Q: The target is replication factor A protein 3 from Pucciniomycotina: MERPTPRVNSARLQDHIGKTVRLIGKVISLEGESALLETSDSGQVTVKLSRTSNFADVYVEVIGRVSEDLSITELASINMGDKIDMDLVEKTVELTHRHPDIFPSSE

The starting minibinder is: NYLSKEEKVEKIAKELGFPDSLKFMKKVFVEDNGFPSLSKVKKLLKVLKKEGIKQVNALALFLLKKSKDKEIKKYVKKFLNQ

A model of the two together, with the target as the first chain:
């Protein structure tokens, strides 16, 4: 099965509770075992960091499970650099849900 | 004025101040879903252009560089010359 994890913004988190998602966000703060990210639709999401987490860039991609409080428990993350156009990210997230024939997803 | 299309792509990405946005586009549109077929390339580029994604030509040039499919290269060249 070669269907990638679906990409979400903050508005789509409630539709994916208990599921694994992929989200790019701007790191706003890192405190202890959690990070606060600003999403492409100008929301905020708390990420519960893994022990191997390495949030080093301004923008990170998180793959994780959505909790009922809409936080994400990190399974993996990827540093995405310091300069991403988040309007592009937002348009891309919504495009992937509108075009499942181009962007099939596992969930 | 005599830059290759690949050099134009890199210049455009740098001038927009978002080089990591091209990395993101490559990841989402090519790497995450596997290299697209001709029919998916056509639909993808049309959708990105319709949505006004400024970086569509940069992605198209990346596809042209990386594709081993002659029909994809032919289509993408025509797309870039519009």
């Amino acid at each position: 099965m070669e269907r990638p994890t679906p990409r979400v913004n903050s508005a789509r988190l409630q539709d994916h509770i208990g599921k694994t998602v992929r989200l790019i966000g701007k790191v706003i703060s890192l405190e202890g075992e959690s990070a606060l990210l600003e999403t492409s639709d100008s929301g905020q999401v708390t990420v519960k960091l893994s022990r191997t987490s390495n949030f080093a860039d301004v923008y990170v991609e998180v793959i994780g499970r959505v909790s009922e409080d809409l936080s994400i428990t990190e399974l993996a993350s990827i540093n995405m650099g310091d300069k991403i156009d988040m309007d592009l990210v937002e348009k891309t997230v919504e495009l992937t849900h509108r075009h499942p024939d181009i962007f099939p997803s596992s969930e | 004025n005599y830059l290759s299309k690949e050099e134009k792509v890199e210049k455009i990405a740098k001038e927009l101040g978002f080089p990591d946005s091209l990395k993101f586009m490559k990841k989402v549109f090519v790497e995450d879903n596997g290299f697209p077929s001709l029919s998916k390339v056509k639909k993808l580029l049309k959708v990105l252009k319709k949505e006004g994604i400024k970086q569509v030509n940069a992605l198209a040039l990346f596809l042209l560089k990386k594709s081993k499919d002659k029909e994809i290269k032919k289509y993408v060249k025509k797309f870039l010359n519009q």

Where do they meet?

A: The binder's second and third helices lie against a target helix bearing Leu88, Thr92 and Leu95. Nearby on the target are a charged cluster of Arg7, Arg22 and Glu61, the stretch from Met80 to Asp85, and a loop from His99 to Pro104. All structures and outcomes here are computed, not measured.

Q: The first round is p.Phe18Thr/p.Phe24Lys. Binder Phe18 rests on target Lys83, Ile84 and Asp85, and binder Phe24 on target Ile24, Leu88, Val89 and Thr92. Is this predicted to give the target a stronger partner?

A: No, a far weaker one is predicted, with no reliable bound arrangement. Putting a charge into Phe24's hydrophobic seat is a likely cause, though the two replacements cannot be separated.

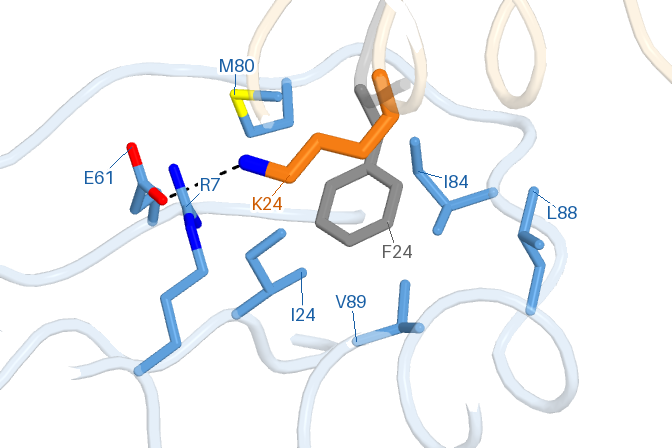
The p.Phe24Lys replacement near target Ile24, Leu88 and Val89, with the old side chain gray, the new one orange and target residues blue. The close-ups each come from a single predicted structure, whose polar contacts are dashed; only those that persist from model to model count as bonds in the text.

Q: Say what p.Ser4Lys/p.Ser21Asp does to the interaction. Binder Ser4 has no lasting contact, and Ser21 hydrogen-bonds to the backbone of target Asp85.

A: It tightens the predicted interaction and becomes the running best. Asp21 keeps that bond and adds contact with target Leu88, despite Asp85's like charge, while Lys4 makes no contact. Binder Lys43 and Glu51 gain contacts and Phe18 loses its own, so the binder may settle differently. Neither replacement can take sole credit.

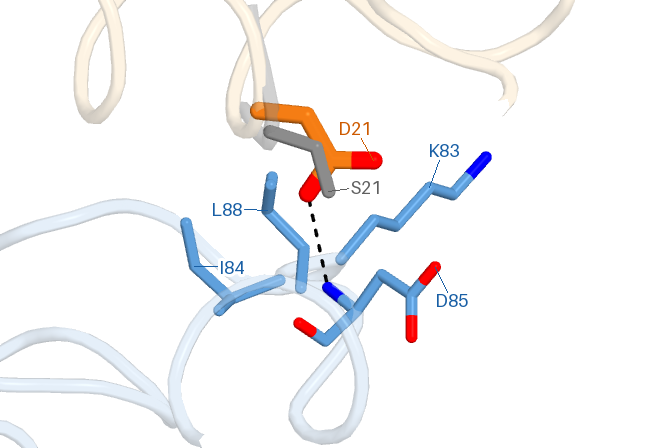
The p.Ser21Asp replacement near target Asp85 and Leu88.

Q: Binder Lys27 forms a salt bridge with target Glu61, close to Arg7 and Arg22. Which is predicted to bind more tightly, p.Lys27Arg or the running best?

A: The variant, by prediction, so it is carried forward. Arg27 keeps the bridge and also lies against target Met80. Its broad, flat guanidinium group probably serves both neighbors better.

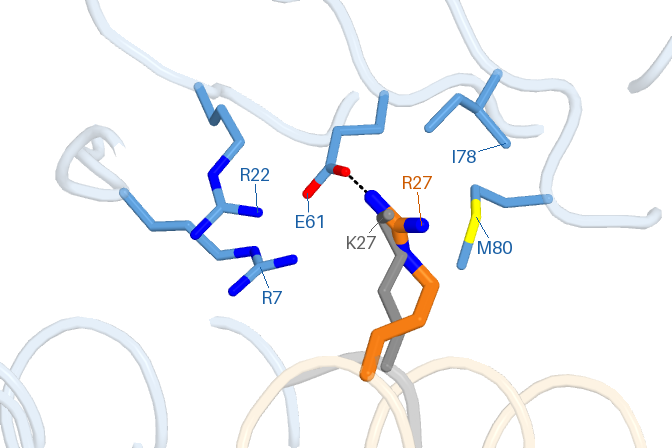
The p.Lys27Arg replacement among target Arg7, Arg22, Glu61 and Met80.

Q: Would p.Arg27Tyr/p.Lys40Arg/p.Lys54Val be expected to raise or lower binding? Besides Arg27's contacts, binder Lys40 grazes target Asp101 and Ile102, and Lys54 grazes Asp85.

A: It is expected to lower it sharply. Tyr27 hydrogen-bonds to target Arg22 and Glu61, Arg40 bonds to Ile102's backbone, and Val54 loses touch. The new bonds may not repay the lost salt bridge.

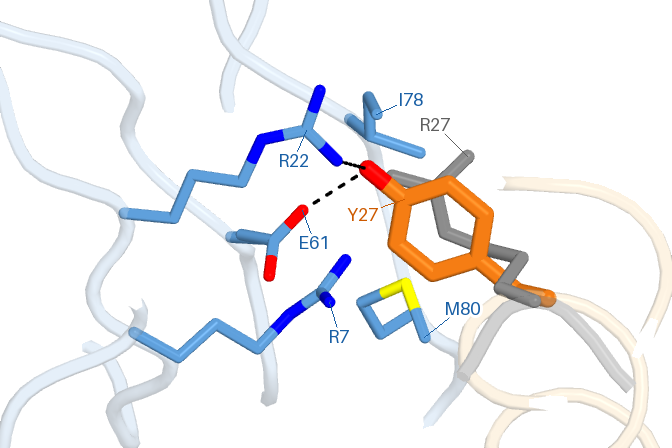
The p.Arg27Tyr replacement near target Arg22, Glu61, Ile78 and Met80.

Q: Binder Met25 sits against target Leu88. Explain what p.Met25Glu does to predicted binding.

A: It severely impairs predicted binding. Glu25 still meets Leu88, but binder Asp20 loses its hold on target Gly81, Asp82 and Lys83. A carboxylate is probably costly against this hydrophobic surface.

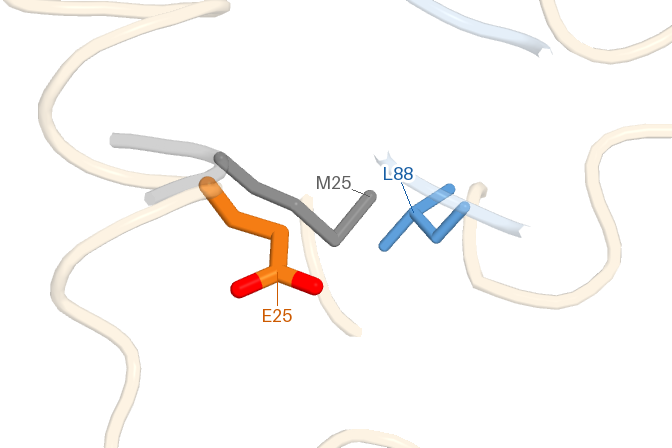
The p.Met25Glu replacement beside target Leu88.

Q: Is p.Gly17Tyr/p.Asp21Leu/p.Val47Leu modelled as a stronger partner? Binder Gly17 has no stable contact, Asp21 engages target Asp85 and Leu88, and Val47 meets Leu95.

A: No, a much weaker one in the model. Tyr17 only brushes target Lys83 and Leu47 adds His99, while Leu21 loses the bond to Asp85's backbone. That loss may contribute, since leucine's side chain cannot hydrogen-bond.

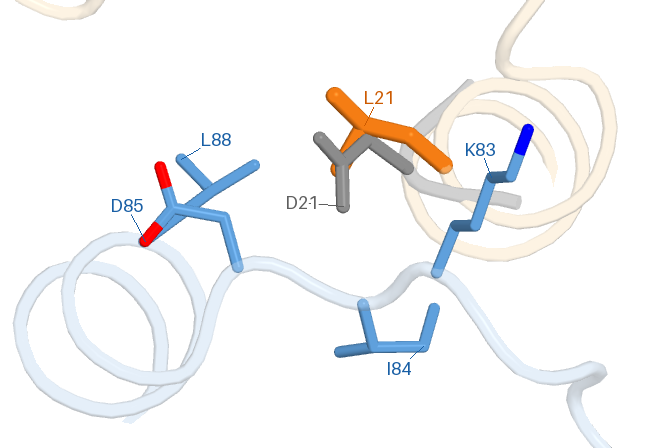
The p.Asp21Leu replacement near target Lys83, Asp85 and Leu88.

Q: Say what p.Arg27Leu/p.Leu48Tyr/p.Glu51Tyr does. Binder Arg27 pairs with target Glu61, Leu48 skims Leu95, and Glu51 contacts Lys91 and Leu95 while pairing with Arg98.

A: It greatly loosens the predicted interaction, leaving no trustworthy placement of the binder. Removing two salt bridges while adding two bulky rings could explain that.

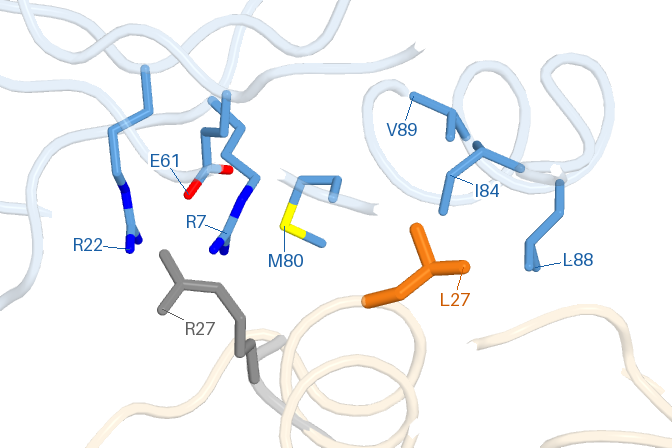
The p.Arg27Leu replacement, with the variant laid onto the earlier design's pose, near target Arg22, Glu61 and Met80.

Q: Binder Lys8, in the first helix, has no regular target contact. Which is expected to bind more tightly, p.Lys8Glu or the running best?

A: Neither; they are predicted to be about equivalent, and Lys8 stays. Glu8 is also clear of the target, which probably explains why reversing the charge matters little.

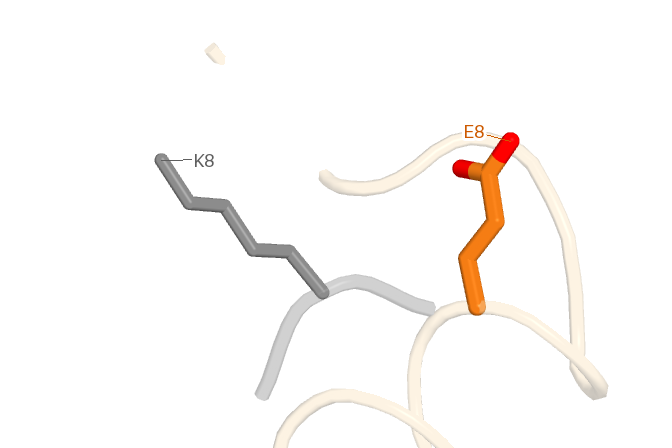
The p.Lys8Glu replacement, with the old binder laid onto the new pose and no target residue close enough to draw.

Q: Would p.Arg27Ile be predicted to raise or lower binding, given Arg27's contacts with target Glu61 and Met80?

A: The prediction is a steep drop. Ile27 loses both and only grazes target Arg7. This single replacement suggests that reach and positive charge are worth more here than relief from the nearby target arginines.

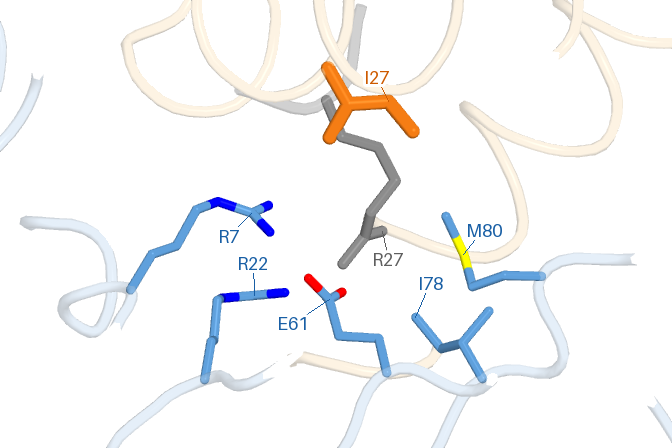
The p.Arg27Ile replacement near target Arg7, Glu61 and Met80.

Q: Explain what p.Val41Ala/p.Val47Ile/p.Phe62Tyr does. Of these binder residues, only Val47 consistently touches the target, at Leu95.

A: It enhances predicted binding and becomes the running best. Ile47 spans target Leu95 and His99, while Ala41 and Tyr62 stay off the interface. The extra methyl group may improve packing, but its effect is not isolated.

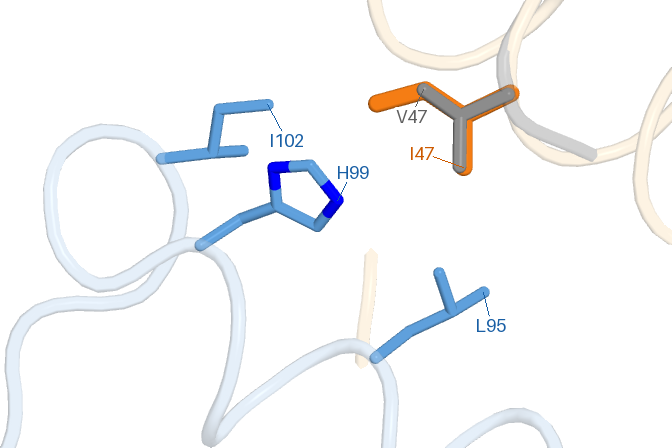
The p.Val47Ile replacement near target Leu95, His99 and Ile102.

Q: Is p.Leu16Glu/p.Leu22Ile/p.Asn33Glu expected to make a stronger partner? Binder Leu16 and Leu22 lack steady contacts, and Asn33 rests on target Pro4 and Pro104.

A: No, it is modelled as weaker. Glu33 trades both prolines for target Phe103, and the other two still make no contact. That trade may be responsible, or the leucines may support the binder's own fold.

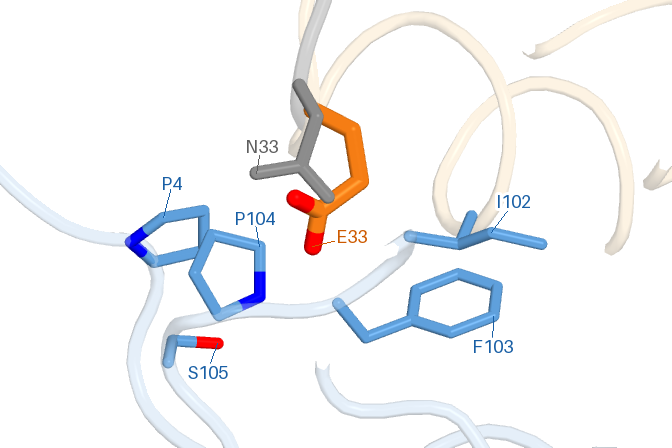
The p.Asn33Glu replacement near target Pro4, Phe103 and Pro104.

Q: Say what p.Pro19Glu does. Binder Pro19, in the second helix, has no persistent target contact.

A: Nothing notable; the predicted interaction holds, and Pro19 stays. Glu19 finds no partner either, so the interface seems to depend little on this side chain.

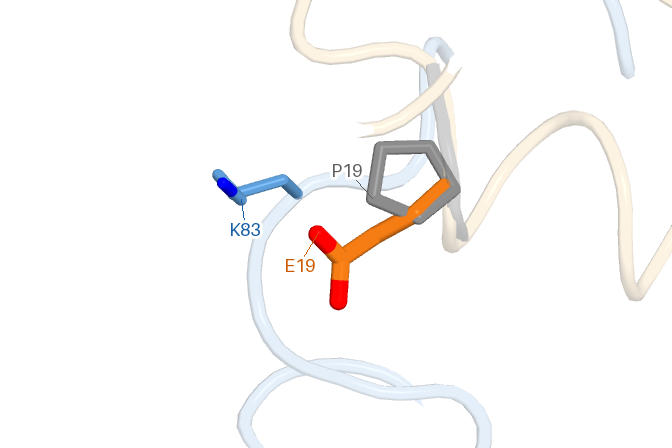
The p.Pro19Glu replacement near target Lys83.

Q: Compare p.Asp20Tyr/p.Arg27Gln/p.Glu51Met with the running best. Binder Asp20 bonds to the backbone of target Asp82 and Lys83, Arg27 pairs with Glu61, and Glu51 with Arg98.

A: The running best is predicted to bind far more tightly. Tyr20 lies on target Met80 and Gly81, Met51 lies on Lys91 and Leu95, and Gln27 makes only glancing contacts. Both salt bridges and Asp20's hydrogen bonds vanish, and the packing apparently cannot compensate.

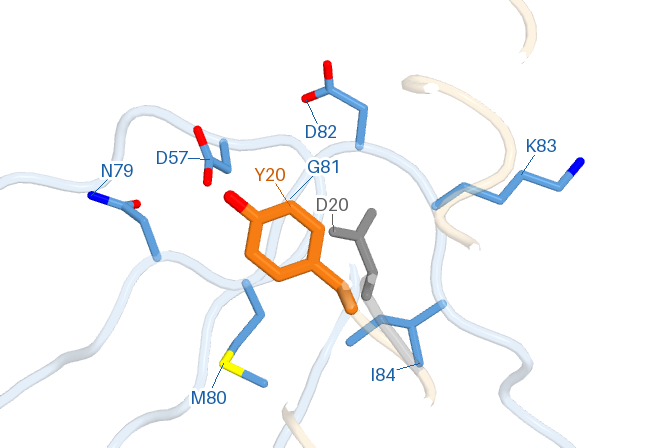
The p.Asp20Tyr replacement near target Met80, Gly81, Asp82 and Lys83.

Q: Would p.Asp32Glu/p.Ile53Met be expected to raise or lower binding? Binder Asp32 touches target Pro4 and forms salt bridges with Arg7 and Arg22, while Ile53 meets Leu88 and Lys91.

A: It is predicted to lower it. Met53 keeps the same partners and Glu32 keeps both bridges, but Glu32 approaches target Glu61's negative charge and leaves Pro4. Binder Asn33 loses its proline contacts too. The longer acid may fit poorly, though Met53 could share the blame.

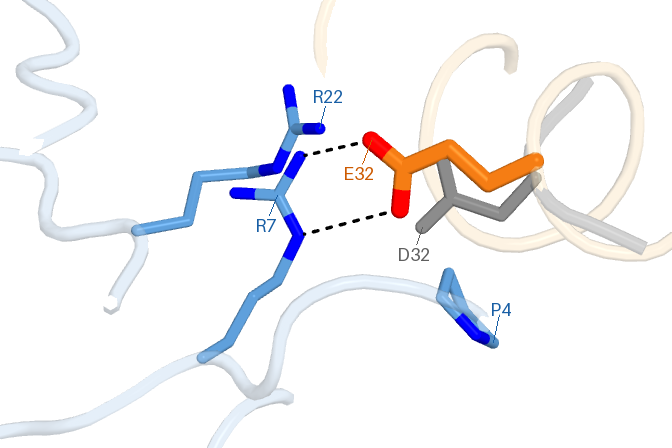
The p.Asp32Glu replacement near target Pro4, Arg7 and Arg22.

Q: Explain what p.Asp20Asn/p.Asp32Lys/p.Lys54Phe does. Binder Asp20 holds the backbone of target Asp82 and Lys83, Asp32 pairs with Arg7 and Arg22, and Lys54 skims Asp85.

A: It badly impairs computed binding. Asn20 bonds only to Lys83, Lys32 loses both bridges, and Phe54 finds no contact. Putting a positive charge where an acid paired with two arginines is a plausible cause, among several.

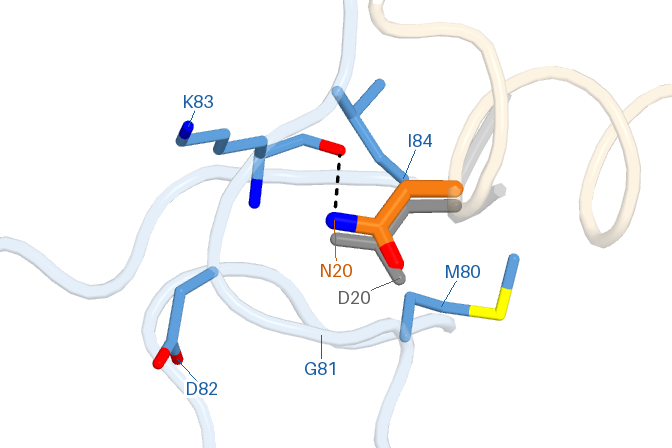
The p.Asp20Asn replacement near target Gly81, Asp82 and Lys83.

Q: Binder Ser39, in the third helix, has no lasting target contact. Is p.Ser39Lys predicted to make a stronger partner?

A: No, a roughly equivalent one is predicted, so Ser39 stays. Lys39 also misses the target, presumably leaving its charge without a partner.

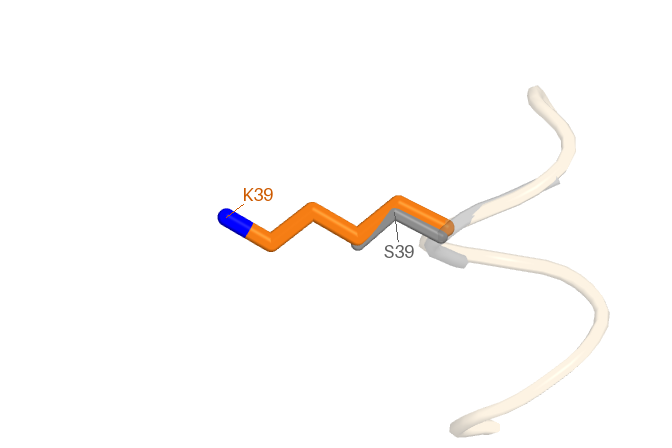
The p.Ser39Lys replacement, with no target residue close enough to draw.

Q: Say what p.Phe18Trp does. Binder Phe18 has no steady target contact in the running best.

A: The modelled interaction is essentially unchanged, and Phe18 stays. Trp18 does not engage the target either, so the larger ring appears to add nothing.

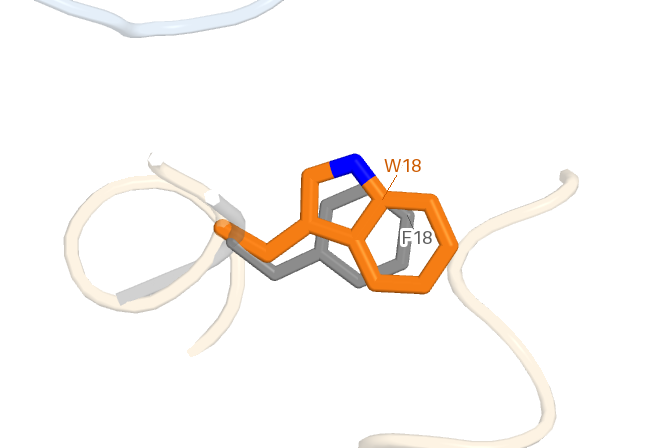
The p.Phe18Trp replacement, with no target residue near enough to show.

Q: Which design is best overall?

A: The one carrying p.Ser4Lys/p.Ser21Asp/p.Lys27Arg/p.Val41Ala/p.Val47Ile/p.Phe62Tyr. It has a confidently modelled interface and is predicted to bind far better than the start.

Its sequence is: NYLKKEEKVEKIAKELGFPDDLKFMKRVFVEDNGFPSLSKAKKLLKILKKEGIKQVNALALYLLKKSKDKEIKKYVKKFLNQ

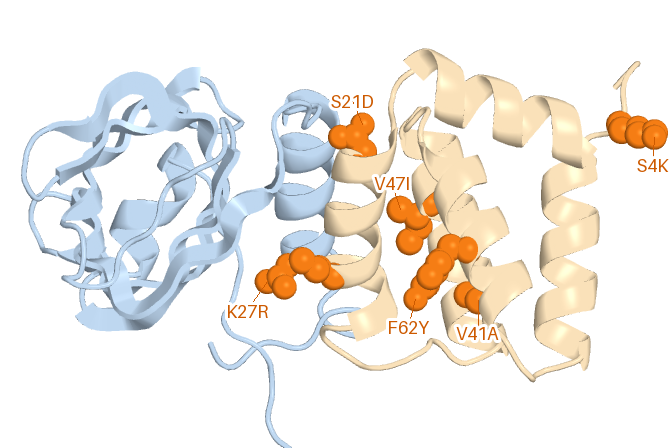
The whole final complex, with the target pale blue, the binder pale orange and the side chains that differ from the start as orange spheres.

Q: What does this target want from a binder?

A: The predictions favor hydrophobic side chains along the target's Leu88 to Leu95 face, supplied by binder Phe24, Met25, Val28, Phe29, Ile47 and Ile53. Around these they favor matched charges: binder Arg27 against target Glu61, Asp32 against Arg7 and Arg22, and Glu51 against Arg98, with Lys43 also pairing with Asp101. Short polar side chains at binder positions 20 and 21 suit the target backbone from Asp82 to Asp85.

The clearest evidence supports arginine at binder position 27 and keeping glutamate out of position 25; the other preferences rest on combined replacements or modelled contacts. The predictions argue against putting charges on the hydrophobic face, trading salt bridges for bulk, and lengthening or reversing the acid at position 32. The replacements tried at binder positions 8, 18, 19 and 39, which lack steady target contact, offer no predicted gain.